# Shaping a minibinder against a leucine-rich repeat protein

The target is a leucine-rich repeat domain-containing protein from uncultured Ruminococcus sp.

Target sequence: MNEDFYIKGNVLRKYKGNEENVVIPDNVEIIDEKAFRLCQSVVSIVVPDSVTQIRWGAFSFCPNLEKITIPSSVMLISLTAIEGSSKLKTIDMPDNDSYYVKDNCIYSKTDPEYVIKTTINGVLSD

Starting binder sequence: MTPRDILKKLKKIGKTESLKKRINGFEKALDKNASSSKVIDYVFLVVDQAQIDGLYKKAKEFMKLLREYIKLVQ

Predicted complex (target, then binder):
């Protein structure tokens, strides 16, 4: 169980599991760069209310990822966090003071040019 | 558009010391024949640096380049 999550301190460095529905442990405060990058299995991810930061590429290029639940505690989401996760259809972000969701894009409440989105049909080869 | 074309455009825009440092890392990776996956990662890092620095206009320009490249390698 804990072997699926490479955690150092309060930082989730990498998800190493193969589950479709992932609930990130609630001792995690930071979802680190590329933590879920290229994860083929994940369909849904629940981010716990201990998390304050989602770093670059954290959920990038997850080909089957359809839903992310992001709590009100998250204050920083990288512009590239969901890049290439082209099936992402549902971003559930209730009562967040920093961001809101519209048309599957995440918008900053204080900076209208700060838009987090995914590229349609993004594919990563190698 | 090639990874070297991306590098040239990044150098033209990213003139601050912090951005130059990240762009230099990208150049070194290209010298070692970085894969398309690595190219994307290095450009992600340049975008992230611009975002951290509060250079949102530049971050947006870098994102545009990145997305064009992603479409080409699929």
């Amino acid at each position: 169980m804990n072997e699926d999550f490479y955690i150092k301190g309060n930082v989730l460095r990498k998800y190493k599991g193969n589950e479709e529905n992932v609930v990130i442990p609630d001792n995690v405060e930071i979802i680190d760069e590329k933590a879920f990058r290229l994860c083929q299995s994940v369909v849904s991810i629940v981010v716990p209310d201990s998390v304050t930061q989602i770093r670059w590429g954290a959920f990038s290029f997850c080909p089957n990822l359809e839903k992310i639940t992001i709590p009100s505690s998250v204050m920083l989401i990288s512009l590239t966090a969901i890049e290439g996760s082209s099936k992402l259809k549902t971003i559930d972000m209730p009562d967040n003071d920093s961001y809101y969701v519209k048309d599957n894009c995440i918008y900053s409440k204080t900076d209208p040019e700060y838009v987090i989105k995914t590229t349609i049909n993004g594919v990563l080869s190698d | 558009m090639t990874p070297r074309d991306i590098l040239k455009k990044l150098k033209k825009i990213g003139k601050t010391e912090s951005l130059k440092k990240r762009i230099n890392g990208f150049e070194k990776a290209l010298d070692k024949n970085a894969s398309s996956s690595k190219v994307i990662d290095y450009v992600f890092l340049v975008v992230d640096q611009a975002q951290i620095d509060g250079l949102y206009k530049k971050a947006k320009e870098f994102m545009k380049l990145l997305r064009e490249y992603i479409k080409l390698v699929q």

All structures and binding effects described here are predicted by computation; none has been measured.

## Helix 4 and the aromatic patch

What does K60H/M63I do in the binder's helix 4? Predicted affinity rises sharply, and this design becomes the running best. Binder K60 has no stable partner, whereas H60 hydrogen-bonds to the backbone of target E113 and rests against V115. The binder shifts, and I63 meets target L79 where M63 met T80. The helix seems to seat better, though this step cannot divide the credit between the substitutions.

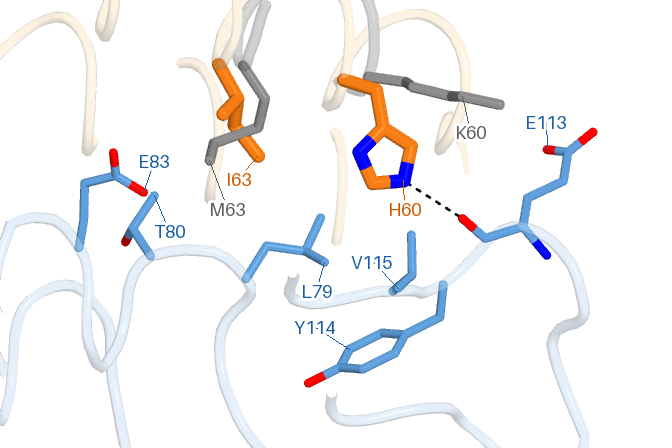
K60H/M63I near target L79, T80, E113 and V115, with old side chains in gray, new ones in orange and target residues in blue. These views use one predicted model apiece and draw its polar contacts as dashes; the text counts only contacts that most of the models share.

How does F44L/H60F, spanning helices 3 and 4, fare? It is far inferior by the score and is dropped. Binder F44 normally lies across target W56, G57, S60, F61, T80 and E83. Leucine lacks its broad ring, and phenylalanine lacks the hydrogen-bonding nitrogens of binder H60. Either loss could matter, but the variant cannot be placed reliably on the target.

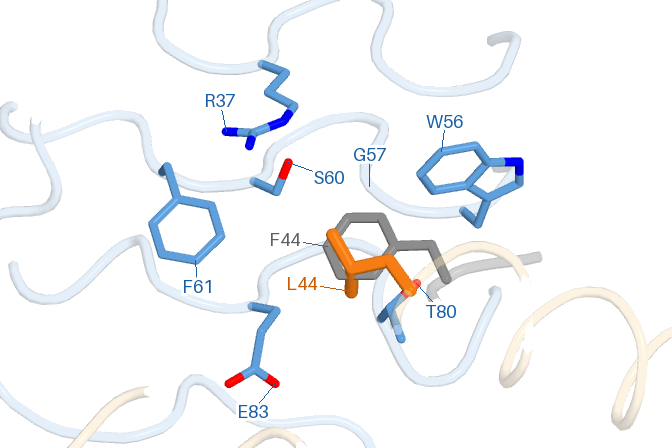
F44L among target W56, F61, T80 and E83.

What follows from H60K/Y69L in helix 4? The modelled interaction gets much weaker, so the running best stands. Returning to lysine removes position 60's contacts with target E113 and V115, and the binder moves. Neither residue at binder position 69 holds a target contact, which points to the lost histidine, although Y69L could affect the binder's own fold.

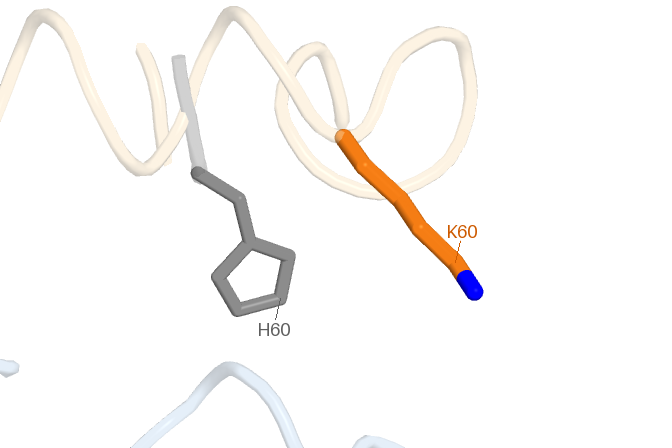
H60K, with the old binder laid onto the new pose and no target residue close enough to draw.

Does T16E/D48E, in a loop and helix 3, make a difference? Predicted affinity stays about level, and the pair is not kept. Binder position 16 remains out of contact. E48 lies against target W56, as D48 does, and the longer side chain adds a hydrogen bond to target S78. An extra hydrogen bond need not pay, perhaps because water serves those groups equally well.

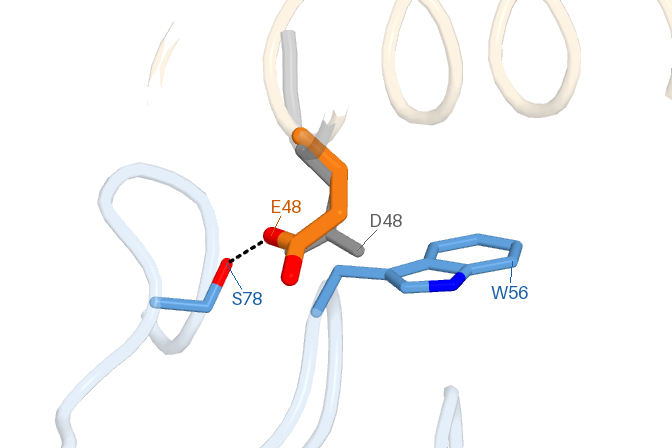
D48E beside target W56 and S78.

What happens when I70V shortens a side chain in helix 4? The design is about equal by the score, and I70 stays. Both residues touch target F61, so this hydrophobic contact appears to tolerate the loss of one carbon.

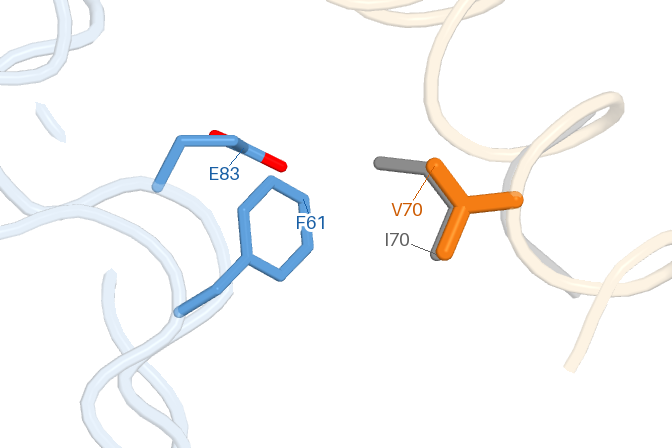
I70V near target F61 and E83.

## The target's acidic loop

How does the binder respond to Y56D in helix 4? Predicted affinity falls steeply, and Y56 is retained. The tyrosine nestles against target L79, D111, E113 and Y114. Aspartate gives up that packing and brings a negative charge close to target D111, while binder H60 loses touch with target V115. Lost surface contact and charge repulsion probably both contribute.

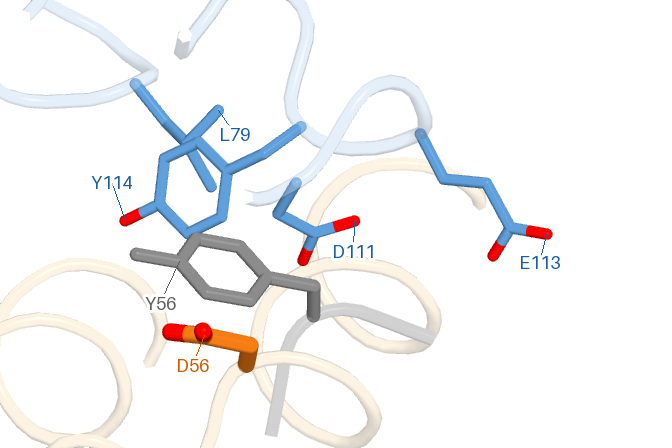
Y56D beside target L79, D111, E113 and Y114.

What comes of pairing H60Q/I70V along helix 4? The modelled interaction gets weaker, and the pair is set aside. Binder Q60 hydrogen-bonds to the backbone of target E113 and V115 but lacks histidine's packing against V115. Binder position 70 trades target F61 for I120. Since I70V alone is neutral, H60Q is the likelier cause, suggesting that hydrogen bonds do not replace the ring's fit.

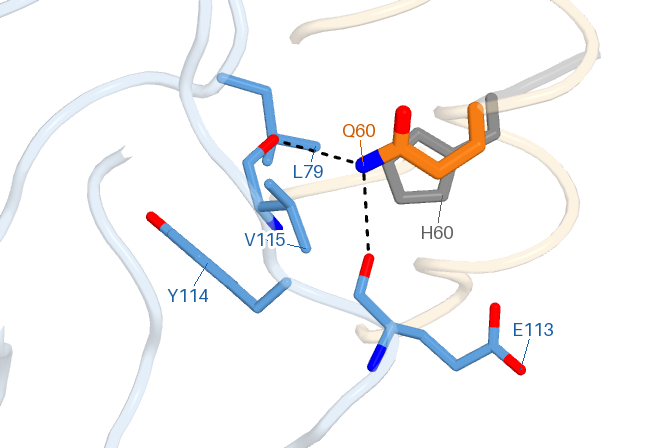
H60Q near target L79, E113, Y114 and V115.

Where does K57R/K71T, also in helix 4, leave the design? Predicted affinity is essentially unchanged, and neither substitution is carried forward. Binder R57 leans on target E113 just as lysine does, keeping a positive charge beside the acid. Binder position 71 has no lasting target contact in either form.

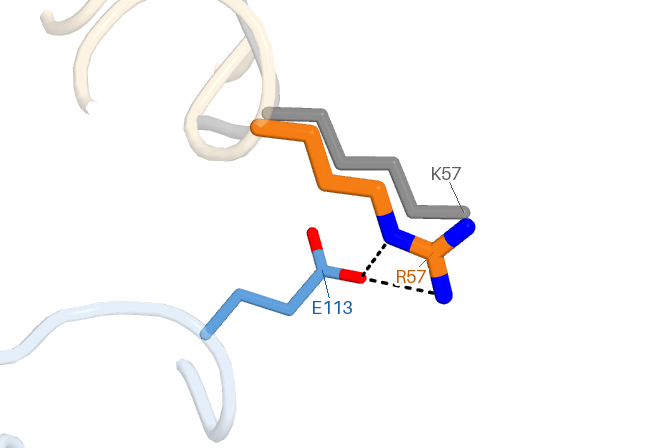
K57R beside target E113.

## The aromatic patch and its surroundings

What is the effect of S37D/F44H in helix 3? The variant is far inferior by the score and is discarded. Binder S37 hydrogen-bonds to target R37, whereas D37 only grazes it despite their opposite charges. Binder H44 keeps target W56, T80 and E83 and hydrogen-bonds to T80, but loses G57, S60 and F61. A smaller, more polar ring may cover this patch poorly, though both substitutions remove contacts.

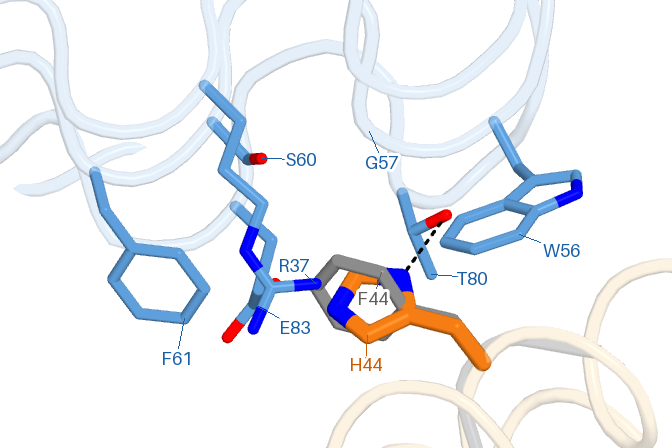
F44H with target R37, W56, G57, S60, F61, T80 and E83.

How does F44V/I70Y, across helices 3 and 4, compare? Predicted affinity falls a long way, leaving the running best in place. Binder V44 reaches only target W56 and T80. Binder Y70 keeps the contact with target F61 and adds packing and a hydrogen bond with E83. Those additions apparently cannot make up for the missing phenylalanine, and the bulkier tyrosine may carry its own cost.

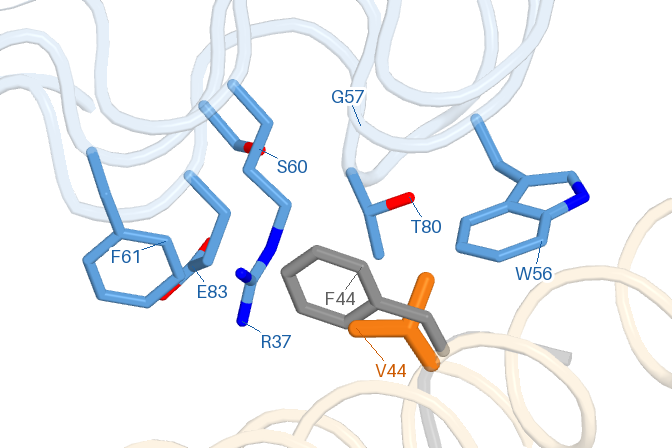
F44V among target W56, F61, T80 and E83.

What does K57H change in helix 4? The modelled interaction is about as strong as before, and K57 stays. The lysine rests against target E113, which histidine scarcely reaches. Together with the arginine variant, this suggests that the contact contributes little.

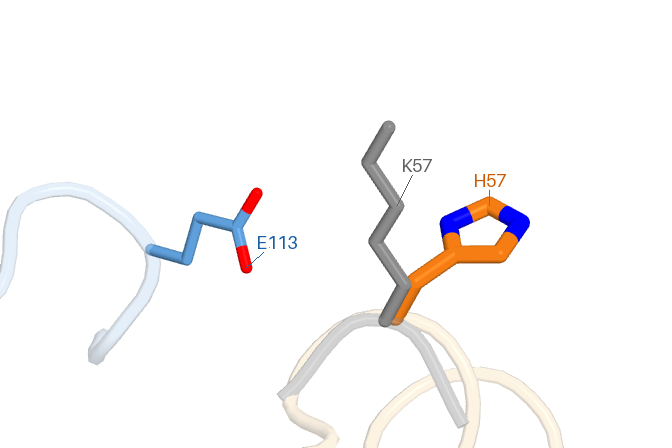
K57H near target E113.

## Polar contacts and their neighbours

What results from D48L/R67A in helices 3 and 4? The modelled interaction gets far weaker, and the pair is rejected. In the running best, binder D48 lies against target W56, while binder R67 forms a salt bridge with target E83 and a hydrogen bond to the backbone of K117. Alanine's side chain can make neither bond. That is a plausible cost, but the variant has no trustworthy placement, and D48L may share the responsibility.

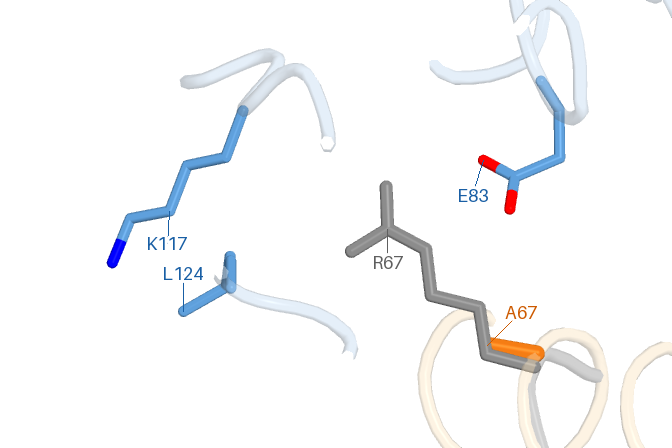
R67A near target E83, K117 and L124, with the variant laid onto the earlier design's pose.

How does D48N/Q51L play out in helix 3? Predicted affinity falls sharply, and neither substitution is kept. Binder Q51 hydrogen-bonds to the backbone of target I77 and L79 and sits against S78 and L79. Leucine has no amide to satisfy those backbone groups, while D48N removes a charge beside target W56. The variant's binding geometry is uncertain, and the two effects cannot be separated.

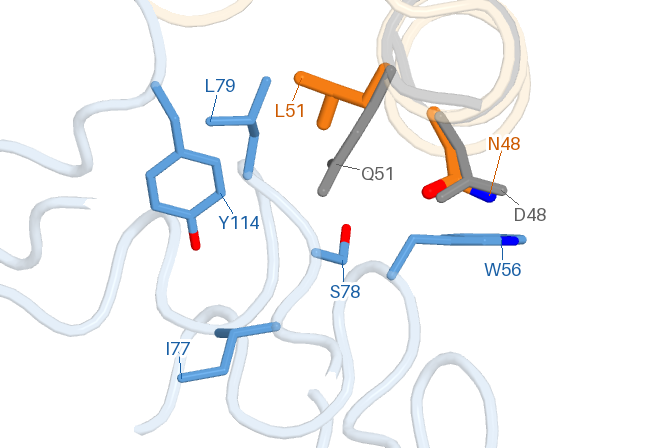
D48N/Q51L near target W56, I77, S78 and L79, with the variant laid onto the earlier design's pose.

Does K71S in helix 4 alter the picture? It is roughly level by the score and is not adopted. Neither lysine nor serine engages the target steadily, consistent with the tolerance of threonine here earlier.

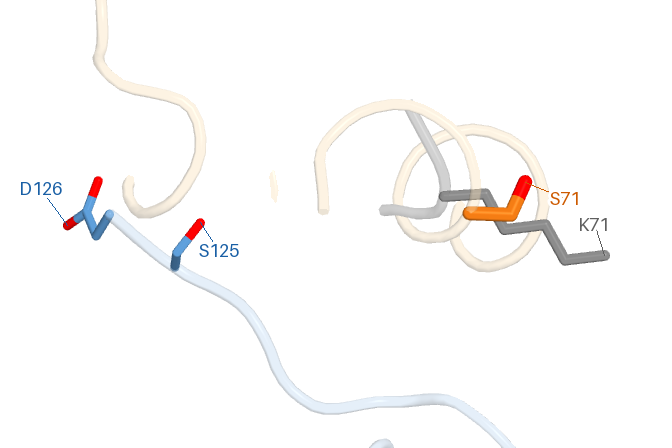
K71S with target S125 and D126.

What does the extra carbon of V47I do in helix 3? Predicted affinity hardly moves, so V47 remains. Valine touches target L79 and T80, and isoleucine only T80. Either branched side chain seems acceptable, with no benefit from the added bulk.

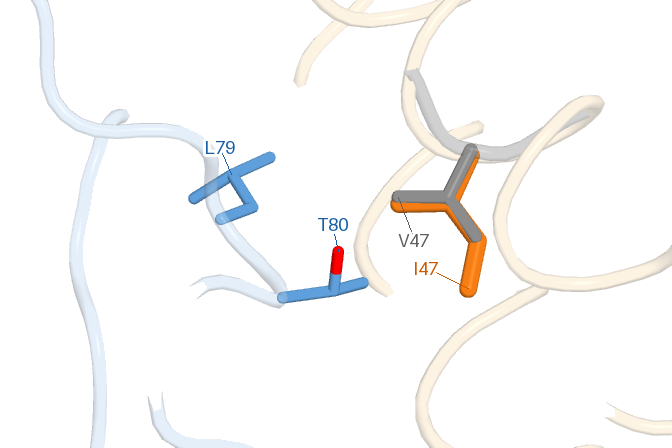
V47I beside target L79 and T80.

What happens when R67E reverses a charge in helix 4? The modelled interaction gets weaker, and R67 is retained. The salt bridge to target E83 and the hydrogen bond to the backbone of K117 disappear, and the glutamate settles against target T119 and I120 instead. This single substitution supports a preference for a positive partner near target E83.

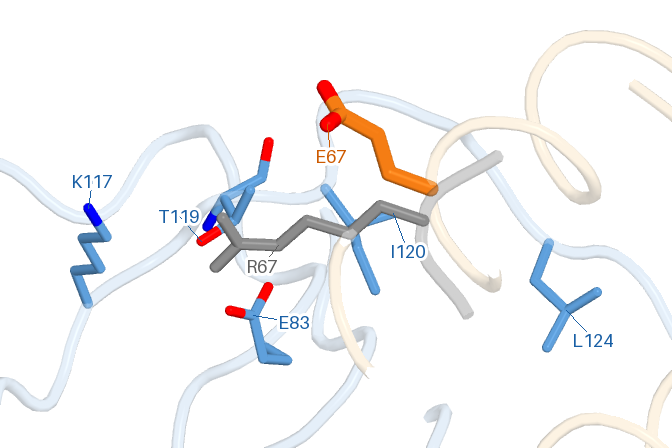
R67E among target E83, K117, T119 and I120.

## Positions outside the contact surface

How does Y42R in helix 3 fare? Predicted affinity rises, and the design becomes the running best, keeping K60H/M63I. Neither Y42 nor R42 makes a persistent target contact. Elsewhere, binder D41 gains contact with target W56, binder S37 loses its hydrogen bonds to target R37, and binder I40 leaves target F61. These contacts do not explain the gain.

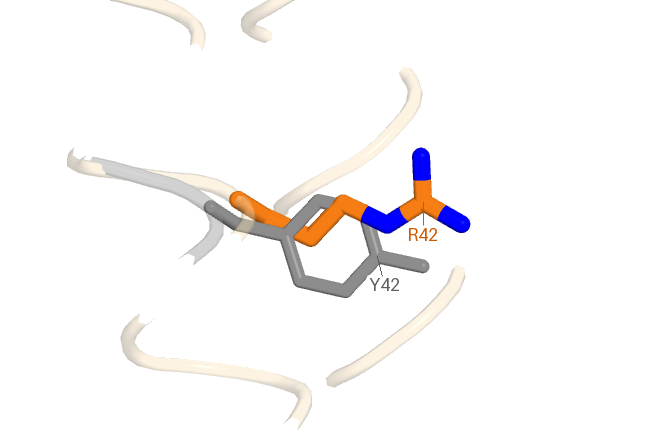
Y42R, with no target residue close enough to draw.

What does Q74N do in the loop after helix 4? The modelled interaction stays much the same, and Q74 is kept. Neither amide has a regular partner on the target, so shortening the side chain presumably disturbs little.

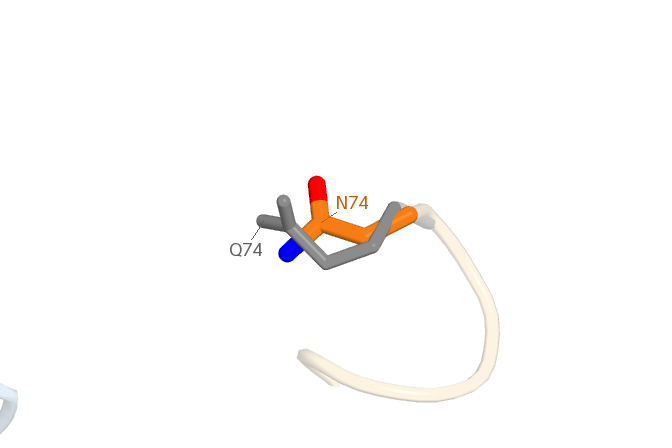
Q74N, with no target residue near enough to be shown.

## The interface as a whole

The best design overall carries Y42R/K60H/M63I. It is far superior to the start by the score, and its interface is predicted with confidence.

Its sequence is: MTPRDILKKLKKIGKTESLKKRINGFEKALDKNASSSKVIDRVFLVVDQAQIDGLYKKAHEFIKLLREYIKLVQ

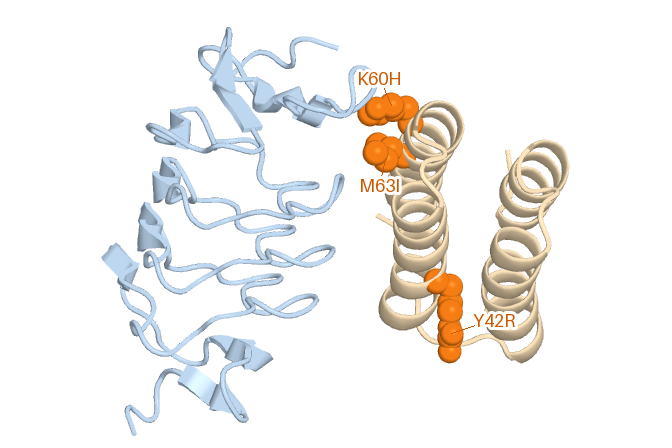
The whole final complex, with the target in pale blue, the binder in pale orange and the side chains of Y42R/K60H/M63I as orange spheres.

On binder helix 3, the predictions favor a broad, nonpolar ring at position 44, covering the target patch around W56 and F61, and an amide at 51 that bonds to the backbone of target I77 and L79. Every variant that replaces F44 or Q51 is far inferior by the score, although each carries a second substitution. Binder D41 forms salt bridges with target K34 and R37, but is never varied.

On helix 4, the predictions favor aromatic Y56 against the target's acidic loop, H60 for its combination of hydrogen bonding and ring packing, and positive R67 opposite target E83. Hydrophobic I63 sits against target L79, though its own contribution is not isolated. Binder positions 47 and 70 accept either valine or isoleucine, and 57, 71 and 74 tolerate the replacements tried. Arginine is favored over tyrosine at binder position 42, for reasons the contacts leave open.

The predictions argue against acids at binder positions 56 and 67 and, less directly, against shrinking F44, replacing H60 or making Q51 nonpolar.